Side-chain substitutions in a minibinder against a dihydroorotate dehydrogenase subunit

The starting design was a 64-residue minibinder that rested its first and third helices against strands and loops of its target, the electron transfer subunit of a probable dihydroorotate dehydrogenase B (NAD(+)) from the TACK group. All structures and outcomes described here were computed, so the judgements reflect predicted interfaces rather than measured affinities.

Target sequence: MKLSVYPITYNWIRTVKILKVEEENPNVKSFFFKDKLCLKAKPGQFLMVWIPGVDEIPLSVSGVYQNGNVSVTVAKVGEATEALHRLKAGDYIGVRGPFGNGFQVSSGNVLLVGGGTGMAPLAFLAEKLVETSKKIIFIIGAKTAKELLFLNRVKSSLSKINSEIIVLTEDGSAGLKGVATDPLDELLKKEKIDTTYACGPEPMIREVFLITERFGVPLQASLERIMRCGIGLCGSCMIGKYRVCRDGPVFNSQQLREVINEFVKYKRDFDGRKIEF

Starting binder sequence: NAGEERVFDMYNDTQDKMAAGEISKEEFERRMEEMKAIVKGLPGPDFFAKLLEALRAEFSELNQ

Modelled complex:
């Protein structure tokens, strides 16, 4: 896609000094920096982050803070993310963006369902939703207690309004034993939810989609796919007829219906070819 | 490293002036040559060369 959707400066590689690094768990770190354009990021938007000597990777914005800081949150999953994890405060990175269609902030009663690093954009979103929502219910899932992300941050943000936090771990080491979608059916029977927001593993998002459709509850889900250009020119981020970097990363219920057959079944490699999970 | 910080400072300041329309082609080229000279003395010149290449592409894009 063309750059007319974004101001030209959004695609410029801006160099920023890492001001702080926080270890969120043994495999996940958050990186804090300042950038004037990234301050405008909305929850669900992403940056292209250039790691010196390696490559660019897409990272969701995990926070925009009162002191002018912006953060991204990164799991170690390959060479580029391992290189980023070796950087410290004082080191420089490059950033482009913010890019993508973020979450549409809603009023009324809202439900968030997060898992893994999907908690990064959802924790940021929750901070915006506290300003507009009547009630927030946040379901947080992980395989183990050690892998839970942003629980304390979410507790702090949601302490200000009518809210509920439900924690599930697959091994039962914290909260309830199970997967993040387990309480969803019963919760939607008992609560009038105006909008659901989801980000996490694609199998989780698929299940959230199927359940919310049965109850007629609108869903916005953030999808992750391999990205190369960040602006919609290549095909590596395709799902159905959509490019995640151009058309998403946040998709609504209607868009998700159009691509449901591709969920969890296959993804695309760096050249845009379908490969099975 | 003072050289690295100077290149980053000049790079960022040049981008700011480009965005504001406050830099001539002559001044841009002068800054580019100064940054190139500093970069030659730094470890890891490939990274900085790619940054300066990006800056030149951004300047060219702005003046189309």
């Amino acid at each position: 896609m063309k750059l007319s959707v974004y101001p030209i400066t959004y695609n410029w590689i801006r160099t920023v000094k890492i001001l702080k690094v926080e270890e969120e768990n043994p495999n996940v770190k958050s990186f804090f920096f300042k950038d004037k354009l990234c301050l405008k990021a909305k929850p669900g938007q992403f940056l292209m982050v250039w790691i010196p000597g390696v490559d660019e990777i897409p990272l969701s914005v995990s926070g925009v803070y009162q002191n002018g800081n912006v953060s991204v949150t990164v799991a170690k999953v390959g060479e580029a993310t391992e290189a980023l994890h070796r950087l410290k405060a004082g080191d420089y990175i490059g950033v482009r963006g913010p890019f993508g269609n973020g979450f549409q902030v809603s009023s009324g009663n809202v439900l968030l369902v997060g898992g893994g690093t999907g908690m990064a954009p959802l924790a940021f979103l929750a901070e915006k939703l506290v300003e507009t929502s009547k009630k927030i219910i946040f379901i947080i899932g992980a395989k183990t207690a050690k892998e839970l992300l942003f629980l304390n941050r979410v507790k702090s943000s949601l302490s200000k309004i009518n809210s509920e936090i439900i924690v599930l771990t697959e091994d039962g080491s914290a909260g309830l034993k199970g997967v993040a979608t387990d309480p969803l059916d019963e919760l939607l029977k008992k609560e009038k939810i105006d909008t659901t927001y989801a980000c996490g593993p694609e199998p989780m998002i698929r299940e959230v989609f199927l359940i919310t459709e049965r109850f007629g509850v609108p869903l916005q889900a953030s999808l992750e796919r391999i990205m190369r250009c960040g602006i919609g020119l290549c095909g590596s981020c395709m799902i159905g007829k959509y490019r995640v970097c151009r058309d998403g990363p946040v998709f609504n219920s209607q868009q998700l219906r159009e691509v449901i057959n591709e969920f969890v079944k296959y993804k695309r490699d760096f050249d845009g070819r379908k490969i099975e999970f | 490293n003072a050289g690295e910080e100077r290149v980053f400072d000049m790079y960022n300041d040049t981008q700011d002036k480009m965005a504001a329309g406050e830099i001539s082609k002559e001044e841009f080229e002068r800054r580019m040559e100064e940054m190139k000279a500093i970069v030659k003395g730094l470890p890891g010149p490939d990274f900085f060369a790619k940054l300066l290449e990006a800056l030149r592409a951004e300047f060219s894009e702005l003046n189309q």

On helix 1 of the binder, Y11 and Q15 hydrogen-bonded to the backbone of target I13, and N12 to target T15. Binder F8 lay against target T15 and Y92, and binder E5 formed a salt bridge with target K17. From helix 3, F47 and K50 met target P52 and W50, respectively. Both helices converged on the target loop residue W12, which touched binder Q15, M18, A19, E58 and L62.

With N12S, the binder was predicted to hold the target much as before. The asparagine, on helix 1, had hydrogen-bonded to both the backbone and the side chain of target T15, whereas the shorter serine kept only the side-chain bond. The backbone bond therefore seemed dispensable in this setting, and the starting design remained the current lead.

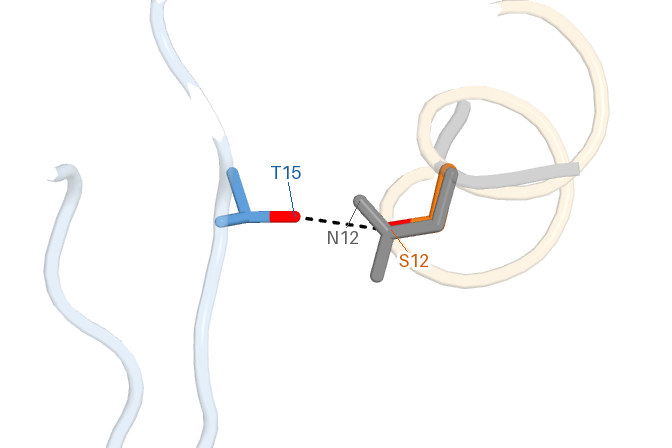
Binder substitution N12S beside target T15, with the old side chain in gray, the new one in orange and the target in blue. Only one of the repeated predictions is pictured each time, with dashes for its possible hydrogen bonds; the discussion ignores those that don't recur across predictions.

F8H appeared to improve predicted binding. Histidine preserved the contacts of phenylalanine with target T15 and Y92 and also reached the strand residue V16. Elsewhere, binder E4 settled against target Y92, and binder F47 against Y92 and I93. In exchange, binder E5 lost its salt bridge, N12 its bond to the T15 side chain, and L51 its contact with T15. The smaller, more polar ring may have let both helices sit more favorably on the target strands. This variant became the current lead.

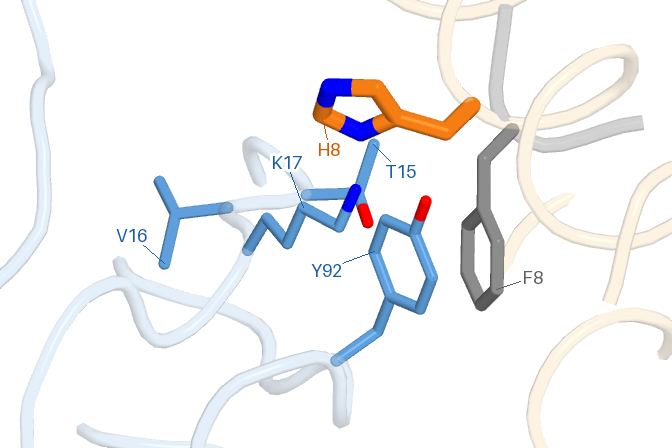
Binder substitution F8H with target T15, V16, K17 and Y92.

The modelled grip of the variant combining D16R and M18L loosened. Both positions lay on helix 1. Binder D16 had formed a salt bridge with target K36, but arginine found no stable partner, while leucine touched target W12 as methionine had. New contacts from binder L51 to target W50 and from binder E61 to target W12 did not compensate. A positive charge near K36 may have been unfavorable, although its effect could not be separated from that of M18L. Neither substitution was kept.

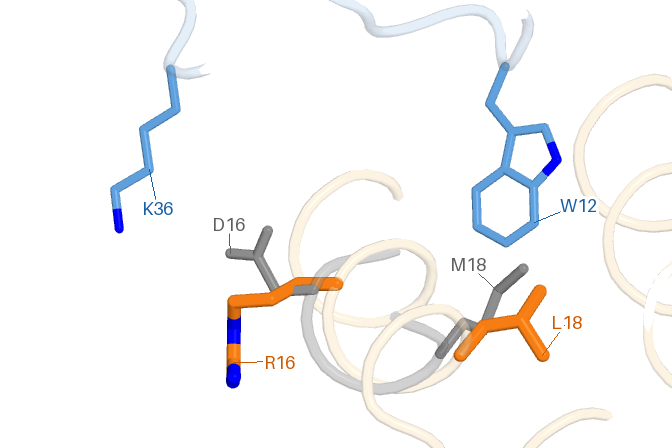
Binder substitutions M18L and D16R with target W12 and K36.

L42V made no appreciable difference to predicted binding. This position lay in a binder loop, where neither leucine nor the smaller valine maintained contact with the target. The current lead kept its leucine.

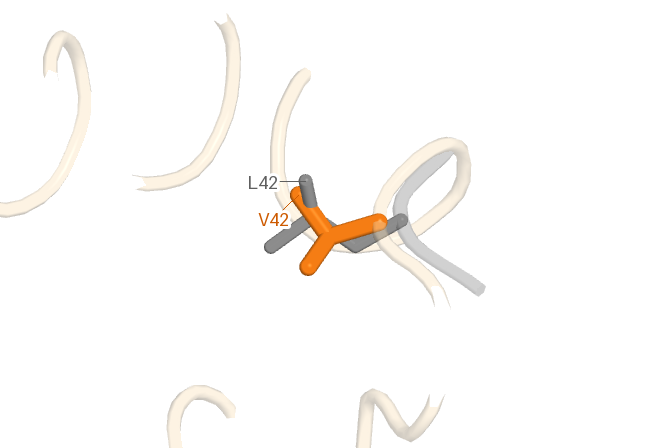
Binder substitution L42V, with no target residue near enough to be drawn.

With E5I and E58R together, the binder was expected to bind far less avidly. Position 5 only grazed target Y92 before and after. On helix 3, arginine stayed against target W12 but exchanged the glutamate's hydrogen bond to the I13 backbone for one to the N11 backbone. Binder H8, N12 and L51 all gained interactions with target T15, so the contacts alone did not explain so large a decline. Reversing the charge beside the W12 loop was a plausible cause, though E5I could also have contributed. The pair was discarded.

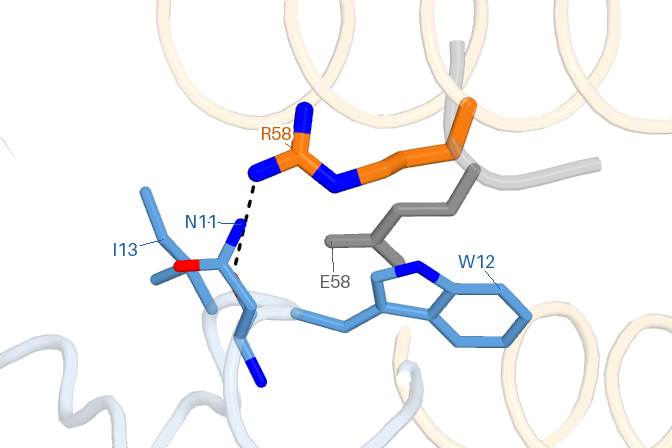
Binder substitution E58R with target N11, W12 and I13.

L51F seemed neutral for predicted binding. Leucine at this helix 3 position had touched target I13, and the larger ring extended to T15, W50, P52, I93 and G94 as well. Its neighbors adjusted: binder H8 and N12 gained hydrogen bonds to the target T15 side chain, and binder K50 reached target P52. However, H8 left target V16, N12 lost its backbone bond, and binder F47 left target W50. The gains and losses may have cancelled, and the substitution was not adopted.

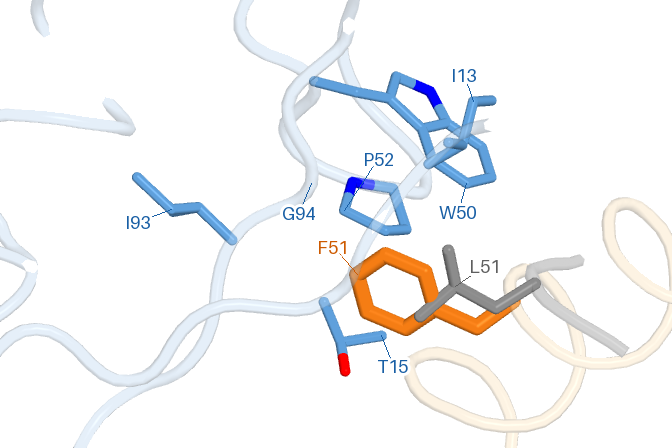
Binder substitution L51F with target I13, T15, W50, P52, I93 and G94.

The computed grip of the variant carrying N12S and F48W tightened. On helix 3, phenylalanine had rested on target Y92, whereas tryptophan spanned both Y92 and T15. Serine gave up the bond to the T15 backbone and scarcely touched that residue. Binder H8 gained a hydrogen bond to the T15 side chain while leaving V16, and binder L51 regained contact with T15. The earlier neutrality of N12S suggested that the broad indole ring was responsible, but that comparison had preceded F8H and was not conclusive. Both substitutions joined H8 in the current lead.

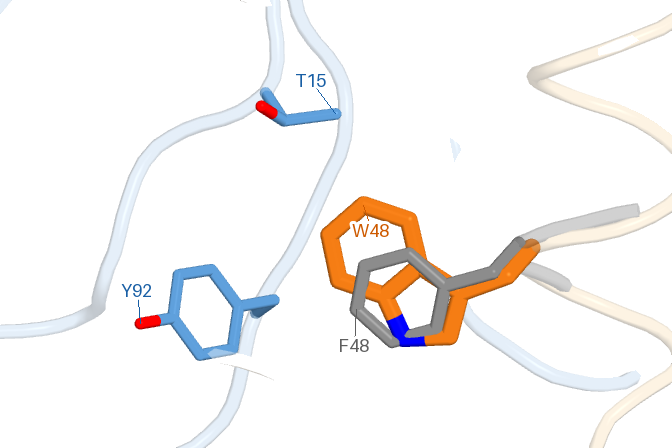
Binder substitution F48W with target T15 and Y92.

E4D and F47Y together made predicted binding worse. On helix 1, the shorter aspartate retained little of the glutamate's contact with target Y92. On helix 3, tyrosine kept target W50, P52 and Y92 but lost I93. Reduced reach at position 4, an added hydroxyl in a largely nonpolar patch, or both could have accounted for the decline. Neither was carried forward.

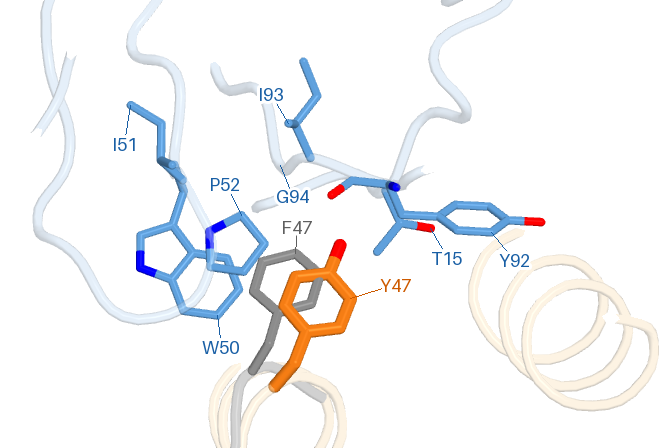
Binder substitution F47Y with target T15, W50, I51, P52, Y92, I93 and G94.

With F47W and E58S, the binder was predicted to bind about as well as the current lead. Tryptophan covered the same target residues as phenylalanine, namely W50, P52, Y92 and I93. Serine still touched target W12 but lacked the hydrogen bond to the I13 backbone. Unless the two substitutions offset each other, neither the larger ring nor that bond mattered greatly. The current lead was unchanged.

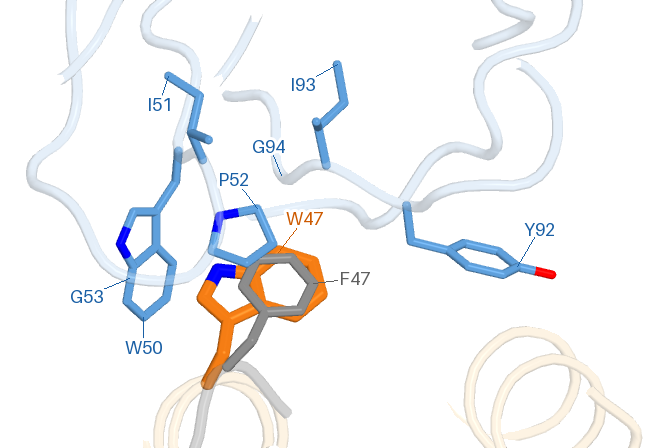
Binder substitution F47W with target W50, I51, P52, G53, Y92, I93 and G94.

E5R appeared to leave computed binding where it was, and it was not kept. Arginine, like glutamate, only brushed target Y92. Tolerance of a charge reversal here suggested that E58R had been the more damaging partner of E5I, although isoleucine was never examined alone.

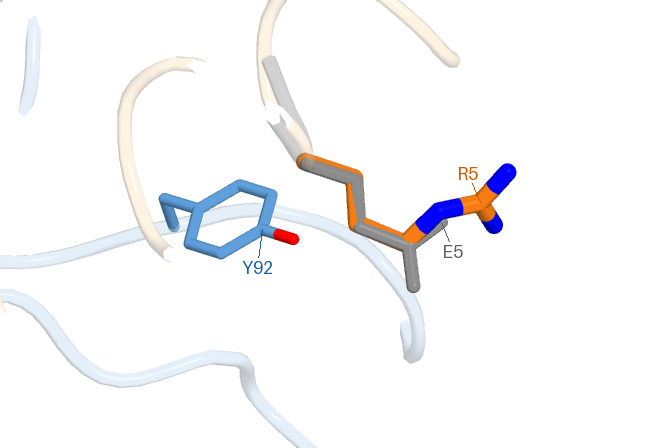
Binder substitution E5R beside target Y92.

The predicted hold of the variant bearing W48V and A54L weakened. Valine made no lasting target contact where tryptophan had covered T15 and Y92. Farther along helix 3, leucine pressed on target I13, which alanine had hardly reached. Binder E4 also lost target Y92, binder H8 its bond to the T15 backbone, and binder F47 its contact with I93. Removing the large ring may have unsettled this region, or the added bulk at position 54 may have shifted the helix. The pair was set aside.

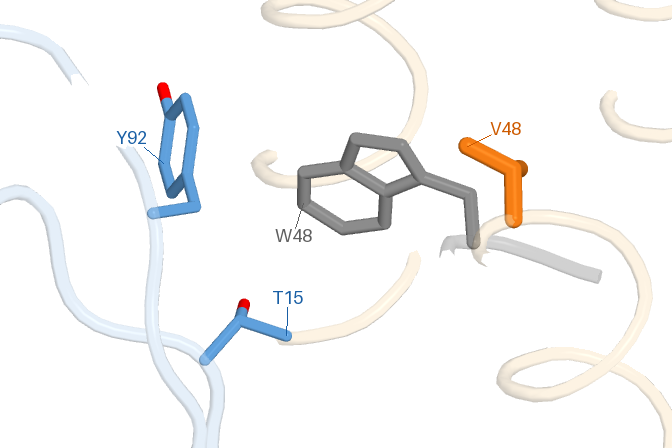
Binder substitution W48V with target T15 and Y92.

E5D made the binder no better or worse in predicted affinity. Where glutamate had only skimmed target Y92, aspartate hydrogen-bonded to it and formed a salt bridge with target K17. The bridge between binder D16 and target K36 was lost, however. Such polar pairs compete with water, which may explain why exchanging them achieved little. The current lead retained E5.

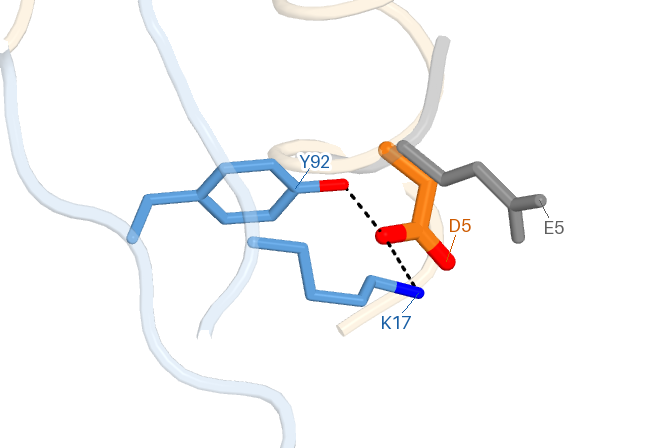
Binder substitution E5D with target K17 and Y92.

With F47W and E58Q, binding was expected to stay much the same. Tryptophan again preserved the contacts of binder F47, and glutamine remained against target W12 without bonding to the I13 backbone. As with serine, an uncharged residue at position 58 seemed acceptable, at least alongside W47. Neither substitution was adopted.

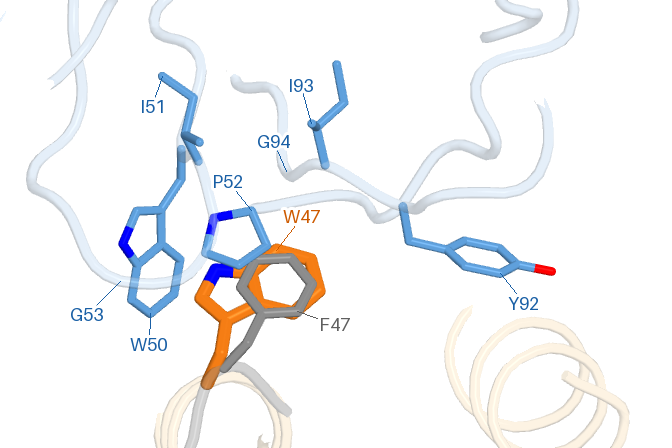
Binder substitution F47W shown among target W50, I51, P52, G53, Y92, I93 and G94.

A19K looked neutral for modelled binding. The longer side chain on helix 1 kept the alanine's contact with target W12 and extended to T9, while the salt bridge from binder D16 to target K36 disappeared. Either the new contact balanced that loss or both were minor, and the current lead stood.

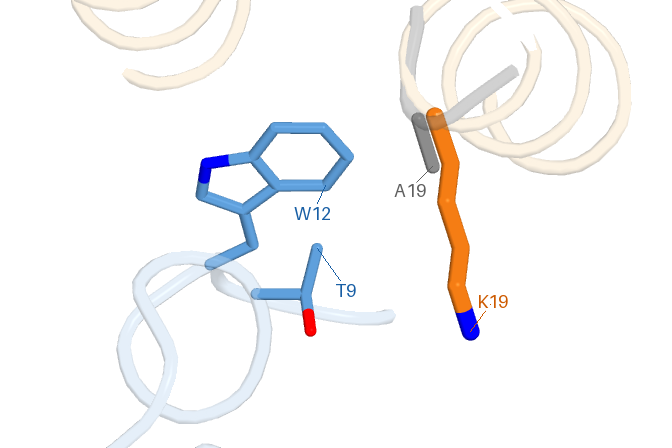
Binder substitution A19K with target T9 and W12.

The best design overall carried F8H, N12S and F48W. It was predicted to bind far better than the starting design, and its interface was modelled with confidence.

Final binder sequence: NAGEERVHDMYSDTQDKMAAGEISKEEFERRMEEMKAIVKGLPGPDFWAKLLEALRAEFSELNQ

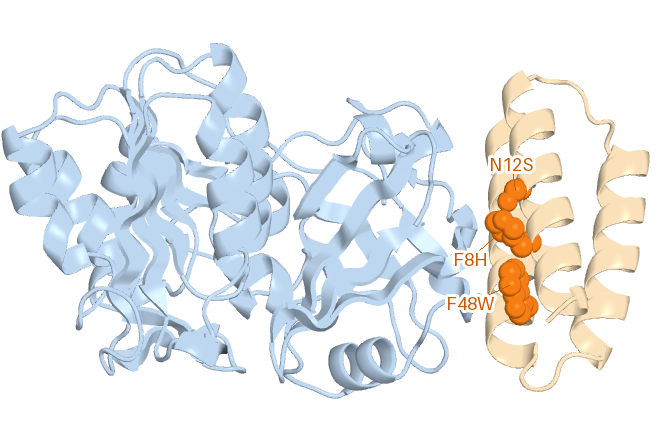
The whole final complex, with the target in pale blue, the binder in pale orange and the side chains that differ from the start as orange spheres.

Taken together, the predictions favored a binder that covered target T15 and Y92 with rings: histidine at position 8, able to hydrogen-bond to T15 as well, and tryptophan at position 48, accompanied by serine at 12. Phenylalanine at binder position 47 suited the patch formed by target W50, P52, Y92 and I93, and tryptophan appeared acceptable there. Binder Y11 and Q15 bonded to the target I13 backbone but were never varied, while M18, A19, E58 and L62 joined Q15 around target W12. Binder positions 5, 19, 42 and 51 tolerated single substitutions without benefit, even when contacts were added.

The predictions disfavored arginine at binder position 58 or 16, valine at 48 with leucine at 54, and aspartate at 4 with tyrosine at 47, although each caution rested on paired substitutions. The preferred interface thus combined aromatic coverage of the target strands with hydrogen bonds to the target backbone, and avoided positive charge at positions 16 and 58.